The target is a STAS/SEC14 domain-containing protein from Aequorivita.

Target sequence: MEPNNIKLSFGTARIYGNIVEIIIDEGTVFHQGSLKELFNLFDTHFPDENFGYISNRLNDYSIDLSPALYQSFHKNLTAVAALCYSEISYKNAMFEKAFYKHKPFDAFKDYDQAIKWIKTYL

Starting binder sequence: MSAEEIYEEAEKLNIKMLELFEKGKFTEDEKEEAEKIFKSAEELYEEYKKNPSKYNKNHQLYSYGKLLLEYVKESN

All structures and binding effects here are computed rather than measured, so experiments might show something different.

The first candidate changes the binder's phenylalanine 21 to methionine, lysine 66 to arginine and leucine 68 to glutamate, and is predicted to diminish binding sharply. Originally, Phe21 in helix 1 and Leu68 in helix 3 both rest against target Phe95, while binder Lys66 hydrogen-bonds to the backbone of target Ser66. The candidate cannot be placed reliably. A charge beside an aromatic ring is a plausible cause, though no mutation is isolated.

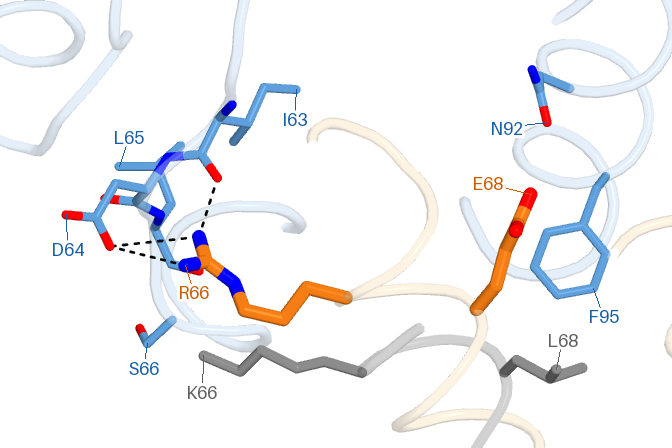
Lysine 66 to arginine and leucine 68 to glutamate, with old side chains gray, new ones orange and target residues, including Ser66 and Phe95, blue. Each close-up shows one of several predicted models, with close polar atoms joined by dashes; the discussion ignores those that don't recur across predictions.

Mutating glutamate 22 to isoleucine, in binder helix 1, is predicted to diminish binding. The glutamate forms a salt bridge with target Lys91, whereas isoleucine finds no lasting partner. The charge pair therefore seems useful.

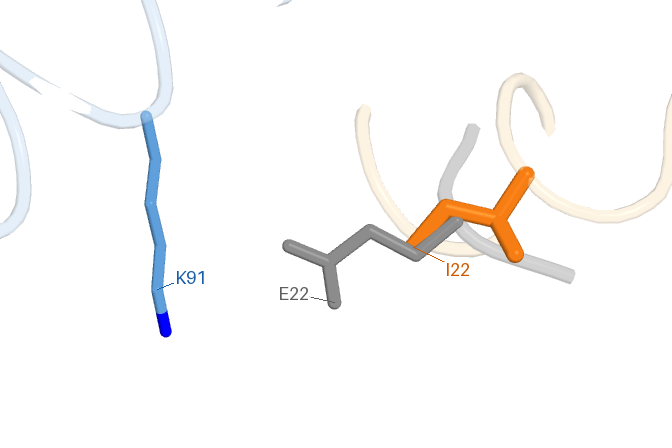
Glutamate 22 to isoleucine, with target Lys91.

Next come leucine 18 to phenylalanine, phenylalanine 21 to isoleucine and leucine 68 to isoleucine, which together are predicted to diminish binding greatly. Binder Leu18 lies against target Lys91 and Asn92, and the other two positions meet target Phe95. No dependable arrangement emerges after the change. All three replacements are hydrophobic, which suggests that shape matters here too.

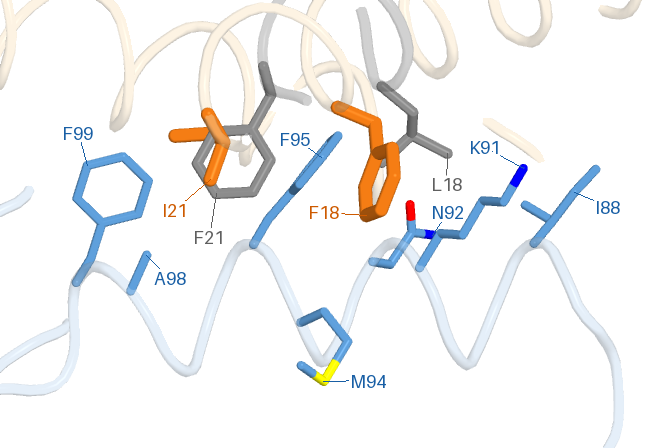
Leucine 18 to phenylalanine and phenylalanine 21 to isoleucine, near target Lys91, Asn92, Phe95 and Ala98.

A candidate with leucine 18 to glutamate, phenylalanine 21 to aspartate and leucine 67 to alanine is predicted to diminish binding severely. It puts two acids on the contact face of helix 1 and trims a side chain that touched target Ser66, Pro67, Tyr70, Phe95 and Phe99. Its position on the target is uncertain, but the cost of burying charges may contribute.

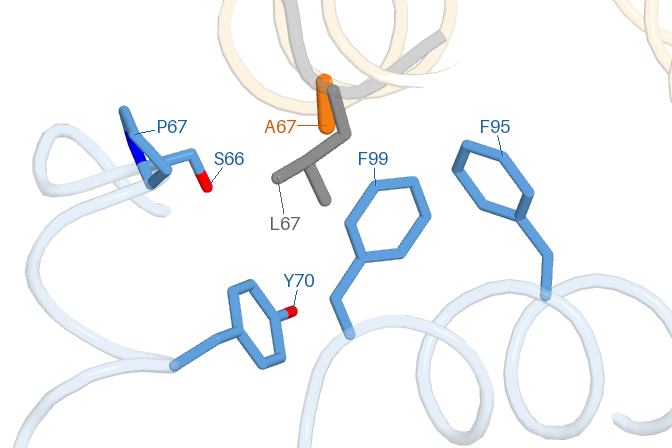
Leucine 67 to alanine, overlaid on the earlier design's pose, with target Pro67, Tyr70, Phe95 and Phe99.

On its own, tyrosine 64 to serine in binder helix 3 is predicted to diminish binding steeply. The tyrosine fits against target Asn92, Phe95 and Glu96 and hydrogen-bonds to that glutamate. With serine, no convincing complex forms. Serine keeps a hydroxyl but probably lacks the reach and surface to replace the ring.

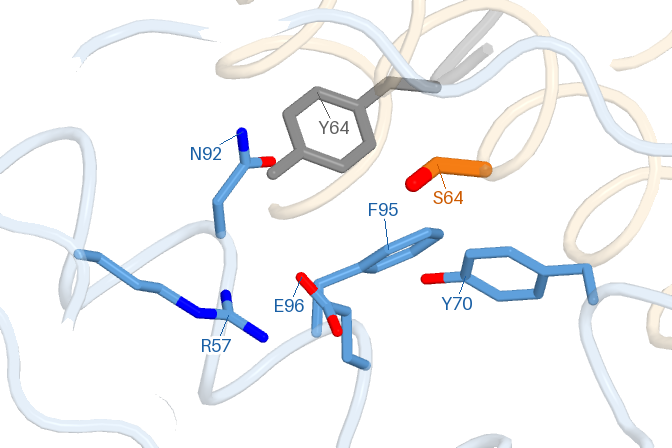
Tyrosine 64 to serine, with target Asn92, Phe95 and Glu96.

Combining lysine 57 to tyrosine, tyrosine 64 to leucine and leucine 67 to methionine is predicted to diminish binding. Along binder helix 3, position 57 now only grazes target Asp60, position 64 loses its hydrogen bond to target Glu96, and position 67 leaves target Ser66 and Phe95. New contacts elsewhere with target Ser62 and Phe99 apparently do not compensate.

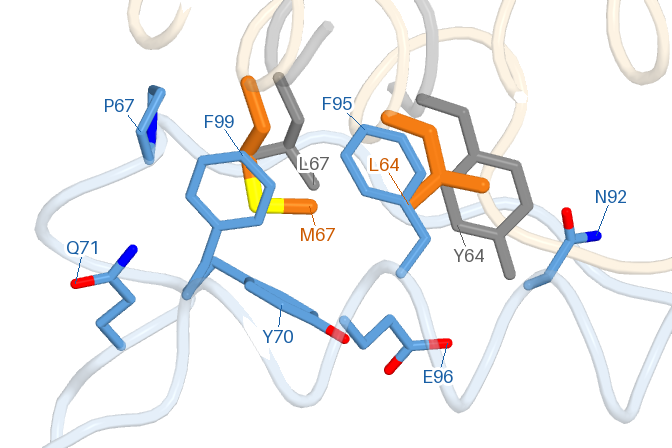
Leucine 67 to methionine and tyrosine 64 to leucine, near target Tyr70, Phe95, Glu96 and Phe99.

Changing leucine 68 to proline is predicted to diminish binding drastically. The leucine touches target Phe95, and the proline version has no trustworthy placement. Proline lacks the backbone hydrogen that helical bonding needs, so it may distort binder helix 3 as well as remove a contact.

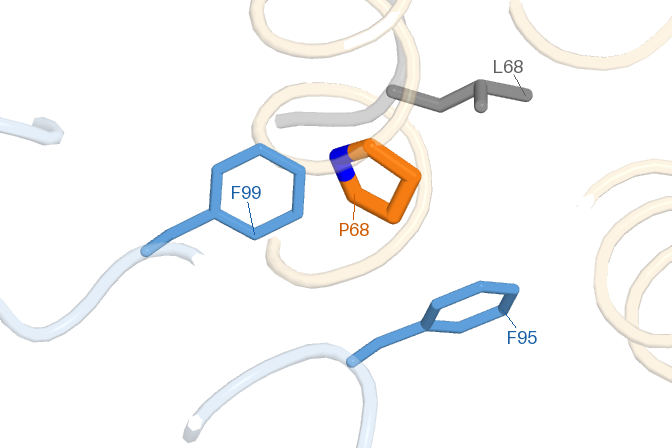
Leucine 68 to proline, with target Phe95 and Phe99.

In binder helix 1, glutamate 9 to tyrosine is predicted to boost binding strongly. Neither residue holds a contact with the target, yet the binder shifts. Its Leu18 reaches target Ile88, its Asn56 hydrogen-bonds to the backbone of target Gly27, and its Leu67 and Glu70 leave target Pro67. The new seating may explain the gain, but the contacts do not show how the mutation causes it. This becomes the best design so far, and Tyr9 is carried forward.

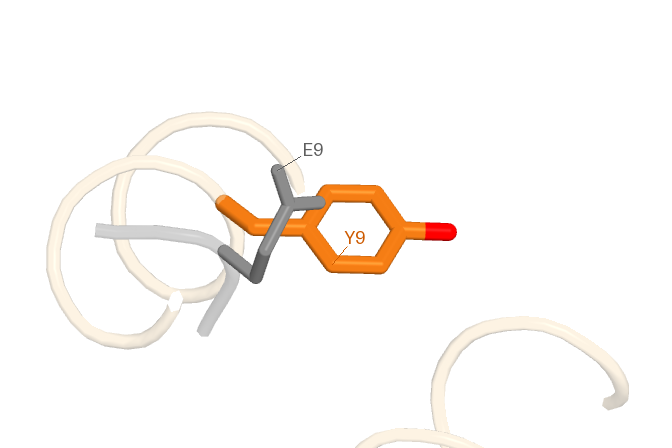
Glutamate 9 to tyrosine, with no target residue near enough to draw.

Adding methionine 17 to glutamine, asparagine 56 to tyrosine and tyrosine 71 to leucine is predicted to diminish binding markedly. Binder position 56 trades hydrogen bonds with the target backbone for one with target Asp60, and position 71 still meets target Phe99. Elsewhere, binder Leu18, His59 and Tyr64 lose packing against target Ile88, Ser62 and Glu96, respectively. Position 17 has no stable contact before or after, and the contacts single out no culprit.

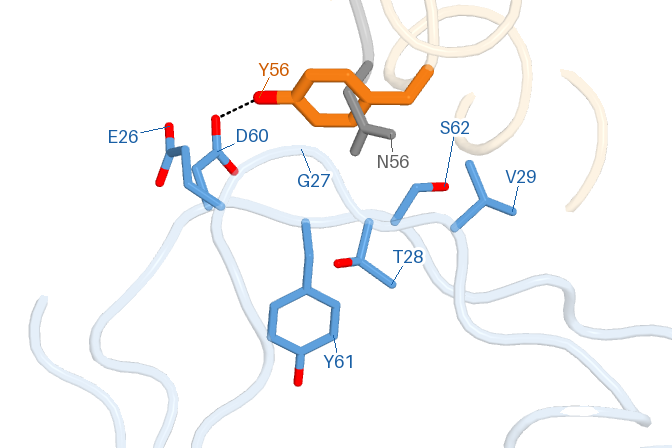
Asparagine 56 to tyrosine, with target Gly27, Asp60, Tyr61 and Ser62.

Another candidate joins asparagine 56 to tyrosine with leucine 67 to alanine and leucine 68 to phenylalanine, and is predicted to boost binding. Where the asparagine mainly bonded to target backbone, the tyrosine lies across target Gly27, Asp60 and Tyr61, hydrogen-bonding to Asp60 and, through its own backbone, to target Ser62. Binder Ala67 keeps only target Phe99, while binder Phe68 stays on target Phe95, now joined by binder Met17 and Leu18. Shrinking one side chain while enlarging its neighbour may let both helices settle around that ring. Tyr56 and Ala67 each appeared in a weaker candidate, so credit goes to the combination. All three mutations join the best design so far.

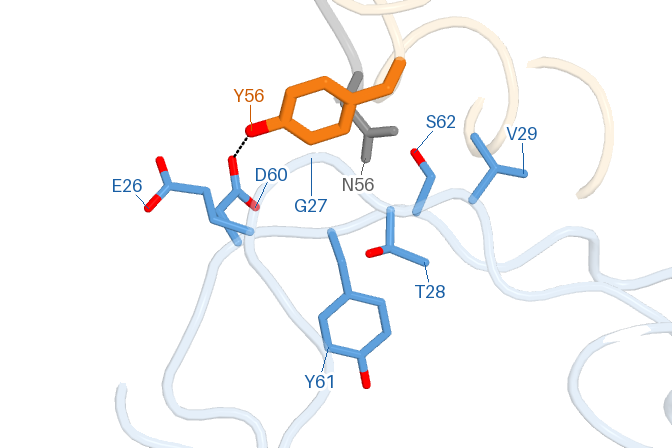
Asparagine 56 to tyrosine, beside target residues Glu26 to Val29 and Asp60 to Ser62.

The single mutation lysine 57 to tyrosine is predicted to diminish binding. In the best design so far, this lysine makes a salt bridge with target Asp60 and backbone-mediated hydrogen bonds with target Tyr61 and Ser62. Tyrosine merely brushes Ser62, and binder Tyr56 also loses its bond to target Asp60. A positive charge appears to suit this loop better than a second ring.

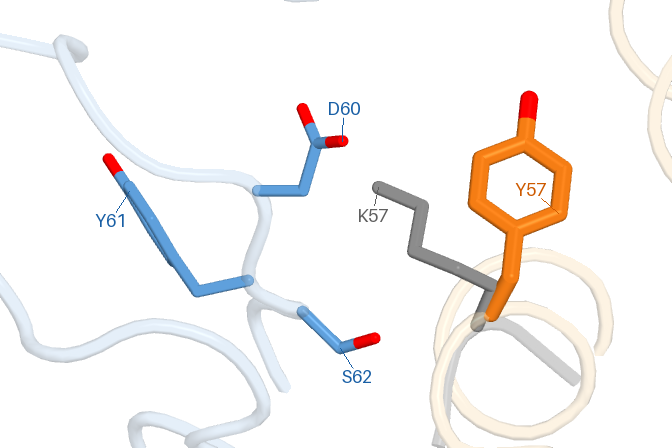
Lysine 57 to tyrosine, with target Asp60, Tyr61 and Ser62.

With glutamate 70 to lysine in binder helix 3, predicted binding is essentially unchanged. The glutamate has no regular partner and the lysine only skims target Tyr70, probably too little contact for charge to matter. The mutation is not kept.

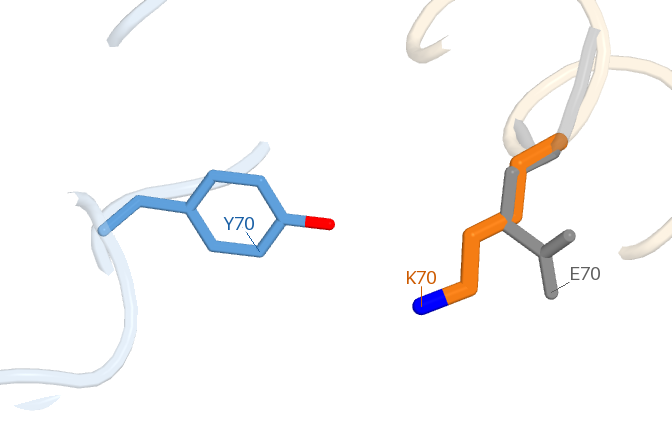
Glutamate 70 to lysine, with target Tyr70.

Switching alanine 67 to aspartate is predicted to diminish binding heavily. The alanine touches target Phe99, whereas aspartate sits against both target Phe95 and Phe99, where its charge is likely poorly solvated. The loop contacts also rearrange: some hydrogen bonds appear, but binder Tyr56 loses its bond to target Asp60, and binder Lys57 those to target Tyr61 and Ser62.

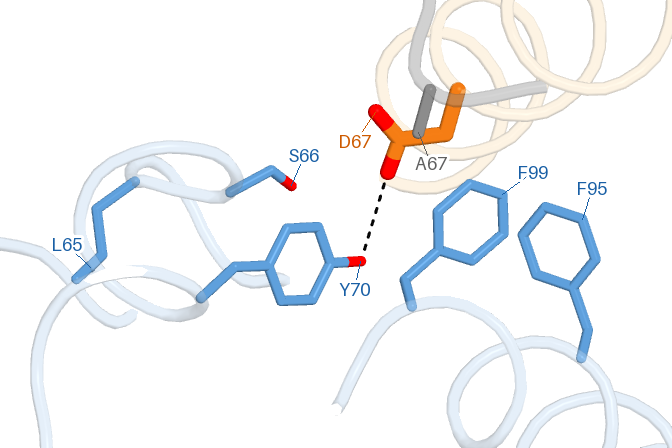
Alanine 67 to aspartate, near target Leu65, Phe95 and Phe99.

Together, tyrosine 7 to lysine, histidine 59 to alanine and tyrosine 71 to leucine leave predicted binding about level. Binder position 7 has no persistent contact either way. Position 59 keeps target Val29 but loses Asp64, and position 71 keeps target Phe99 but loses Ala98. Those lost contacts seem dispensable in this setting, and the best design so far stands.

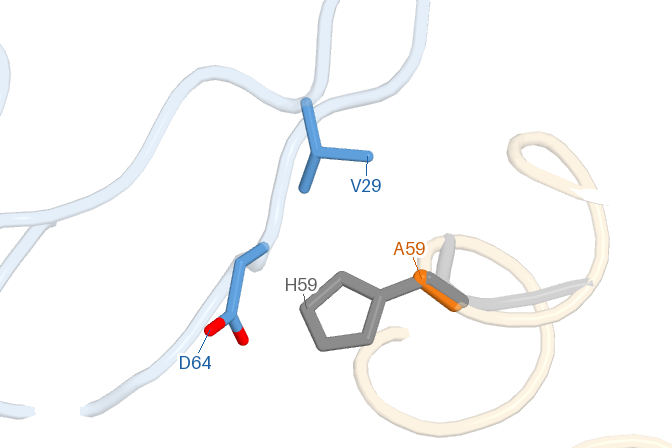
Histidine 59 to alanine, with target Val29 and Asp64.

A candidate carrying glutamine 60 to tyrosine, phenylalanine 68 to serine and tyrosine 71 to glutamine is predicted to diminish binding greatly. Binder Gln60 had touched target Ser62 and bonded to the backbone of target Ile63, while the two binder rings covered target Phe95, Ala98 and Phe99. No reliable complex remains. Lost hydrophobic cover, crowding at the loop, or both could be responsible.

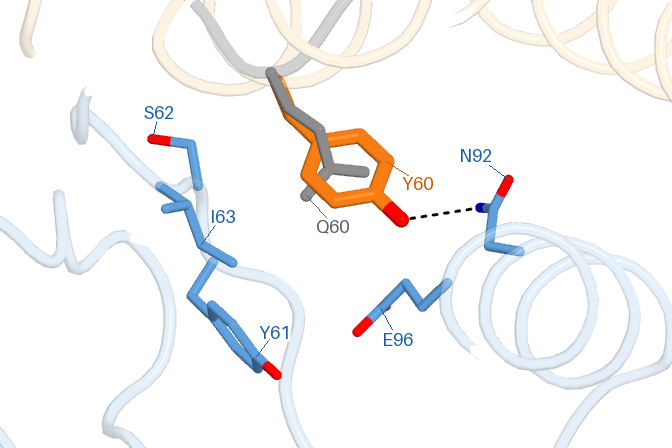
Glutamine 60 to tyrosine, near target Tyr61, Ser62 and Ile63.

Mutating asparagine 14 to tyrosine, tyrosine 56 to asparagine and glutamate 70 to lysine is predicted to diminish binding. Binder position 14 still hydrogen-bonds to target Asn92, and the lysine, which again skims target Tyr70, made little difference alone. Binder Asn56 holds target Gly27 but gives up Asp60 and Tyr61, and binder Lys57 loses its salt bridge. This points toward position 56, although position 14 cannot be excluded.

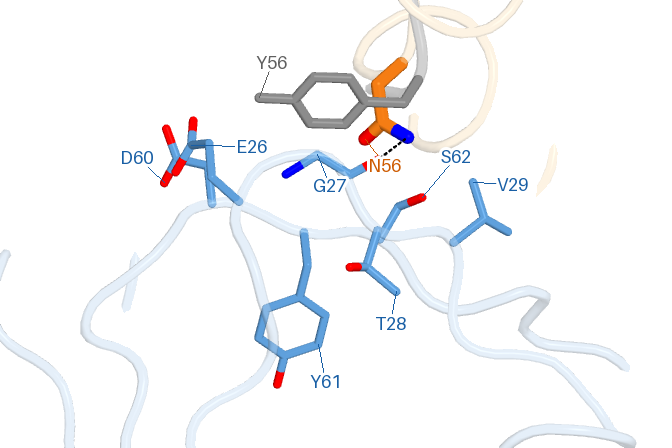
Tyrosine 56 to asparagine, with target Gly27, Asp60 and Tyr61.

The best design overall carries glutamate 9 to tyrosine, asparagine 56 to tyrosine, leucine 67 to alanine and leucine 68 to phenylalanine. This set is predicted to boost binding greatly over the start, with a confidently modelled interface.

Final binder sequence: MSAEEIYEYAEKLNIKMLELFEKGKFTEDEKEEAEKIFKSAEELYEEYKKNPSKYYKNHQLYSYGKAFLEYVKESN

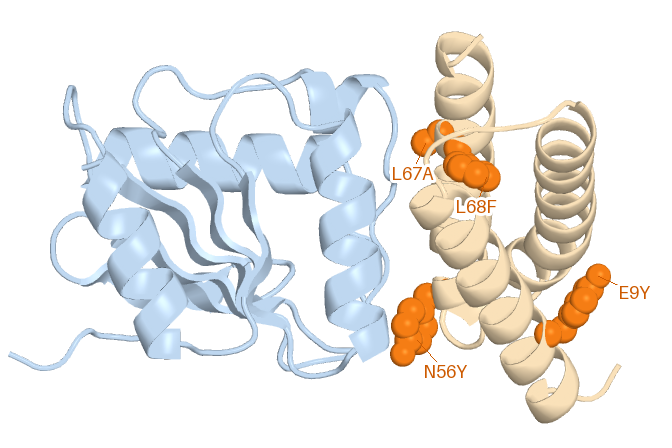
The whole final complex, with the target pale blue, the binder pale orange and side chains that differ from the start as orange spheres.

The predictions favor a binder that covers two parts of this target. On the target helix, Phe95, Ala98 and Phe99 call for well-fitted, largely hydrophobic side chains, supplied by binder Met17, Leu18, Phe21, Tyr64, Ala67, Phe68 and Tyr71. Polar pairs border this patch, with binder Glu22, Asn14 and Tyr64 meeting target Lys91, Asn92 and Glu96, respectively.

At the target loop from Asp60 to Leu65, the predictions favor binder Tyr56 beside a positive Lys57, with binder Gln60 and Ser63 hydrogen-bonding to the loop's backbone. They also favor binder Tyr9, despite its lack of direct contact, while positions 7, 59 and 70 look tolerant and position 71 can accept leucine in some settings. They disfavor acids or small polar residues facing the aromatic patch, proline in helix 3, and the loss of either salt bridge or the Tyr64 ring.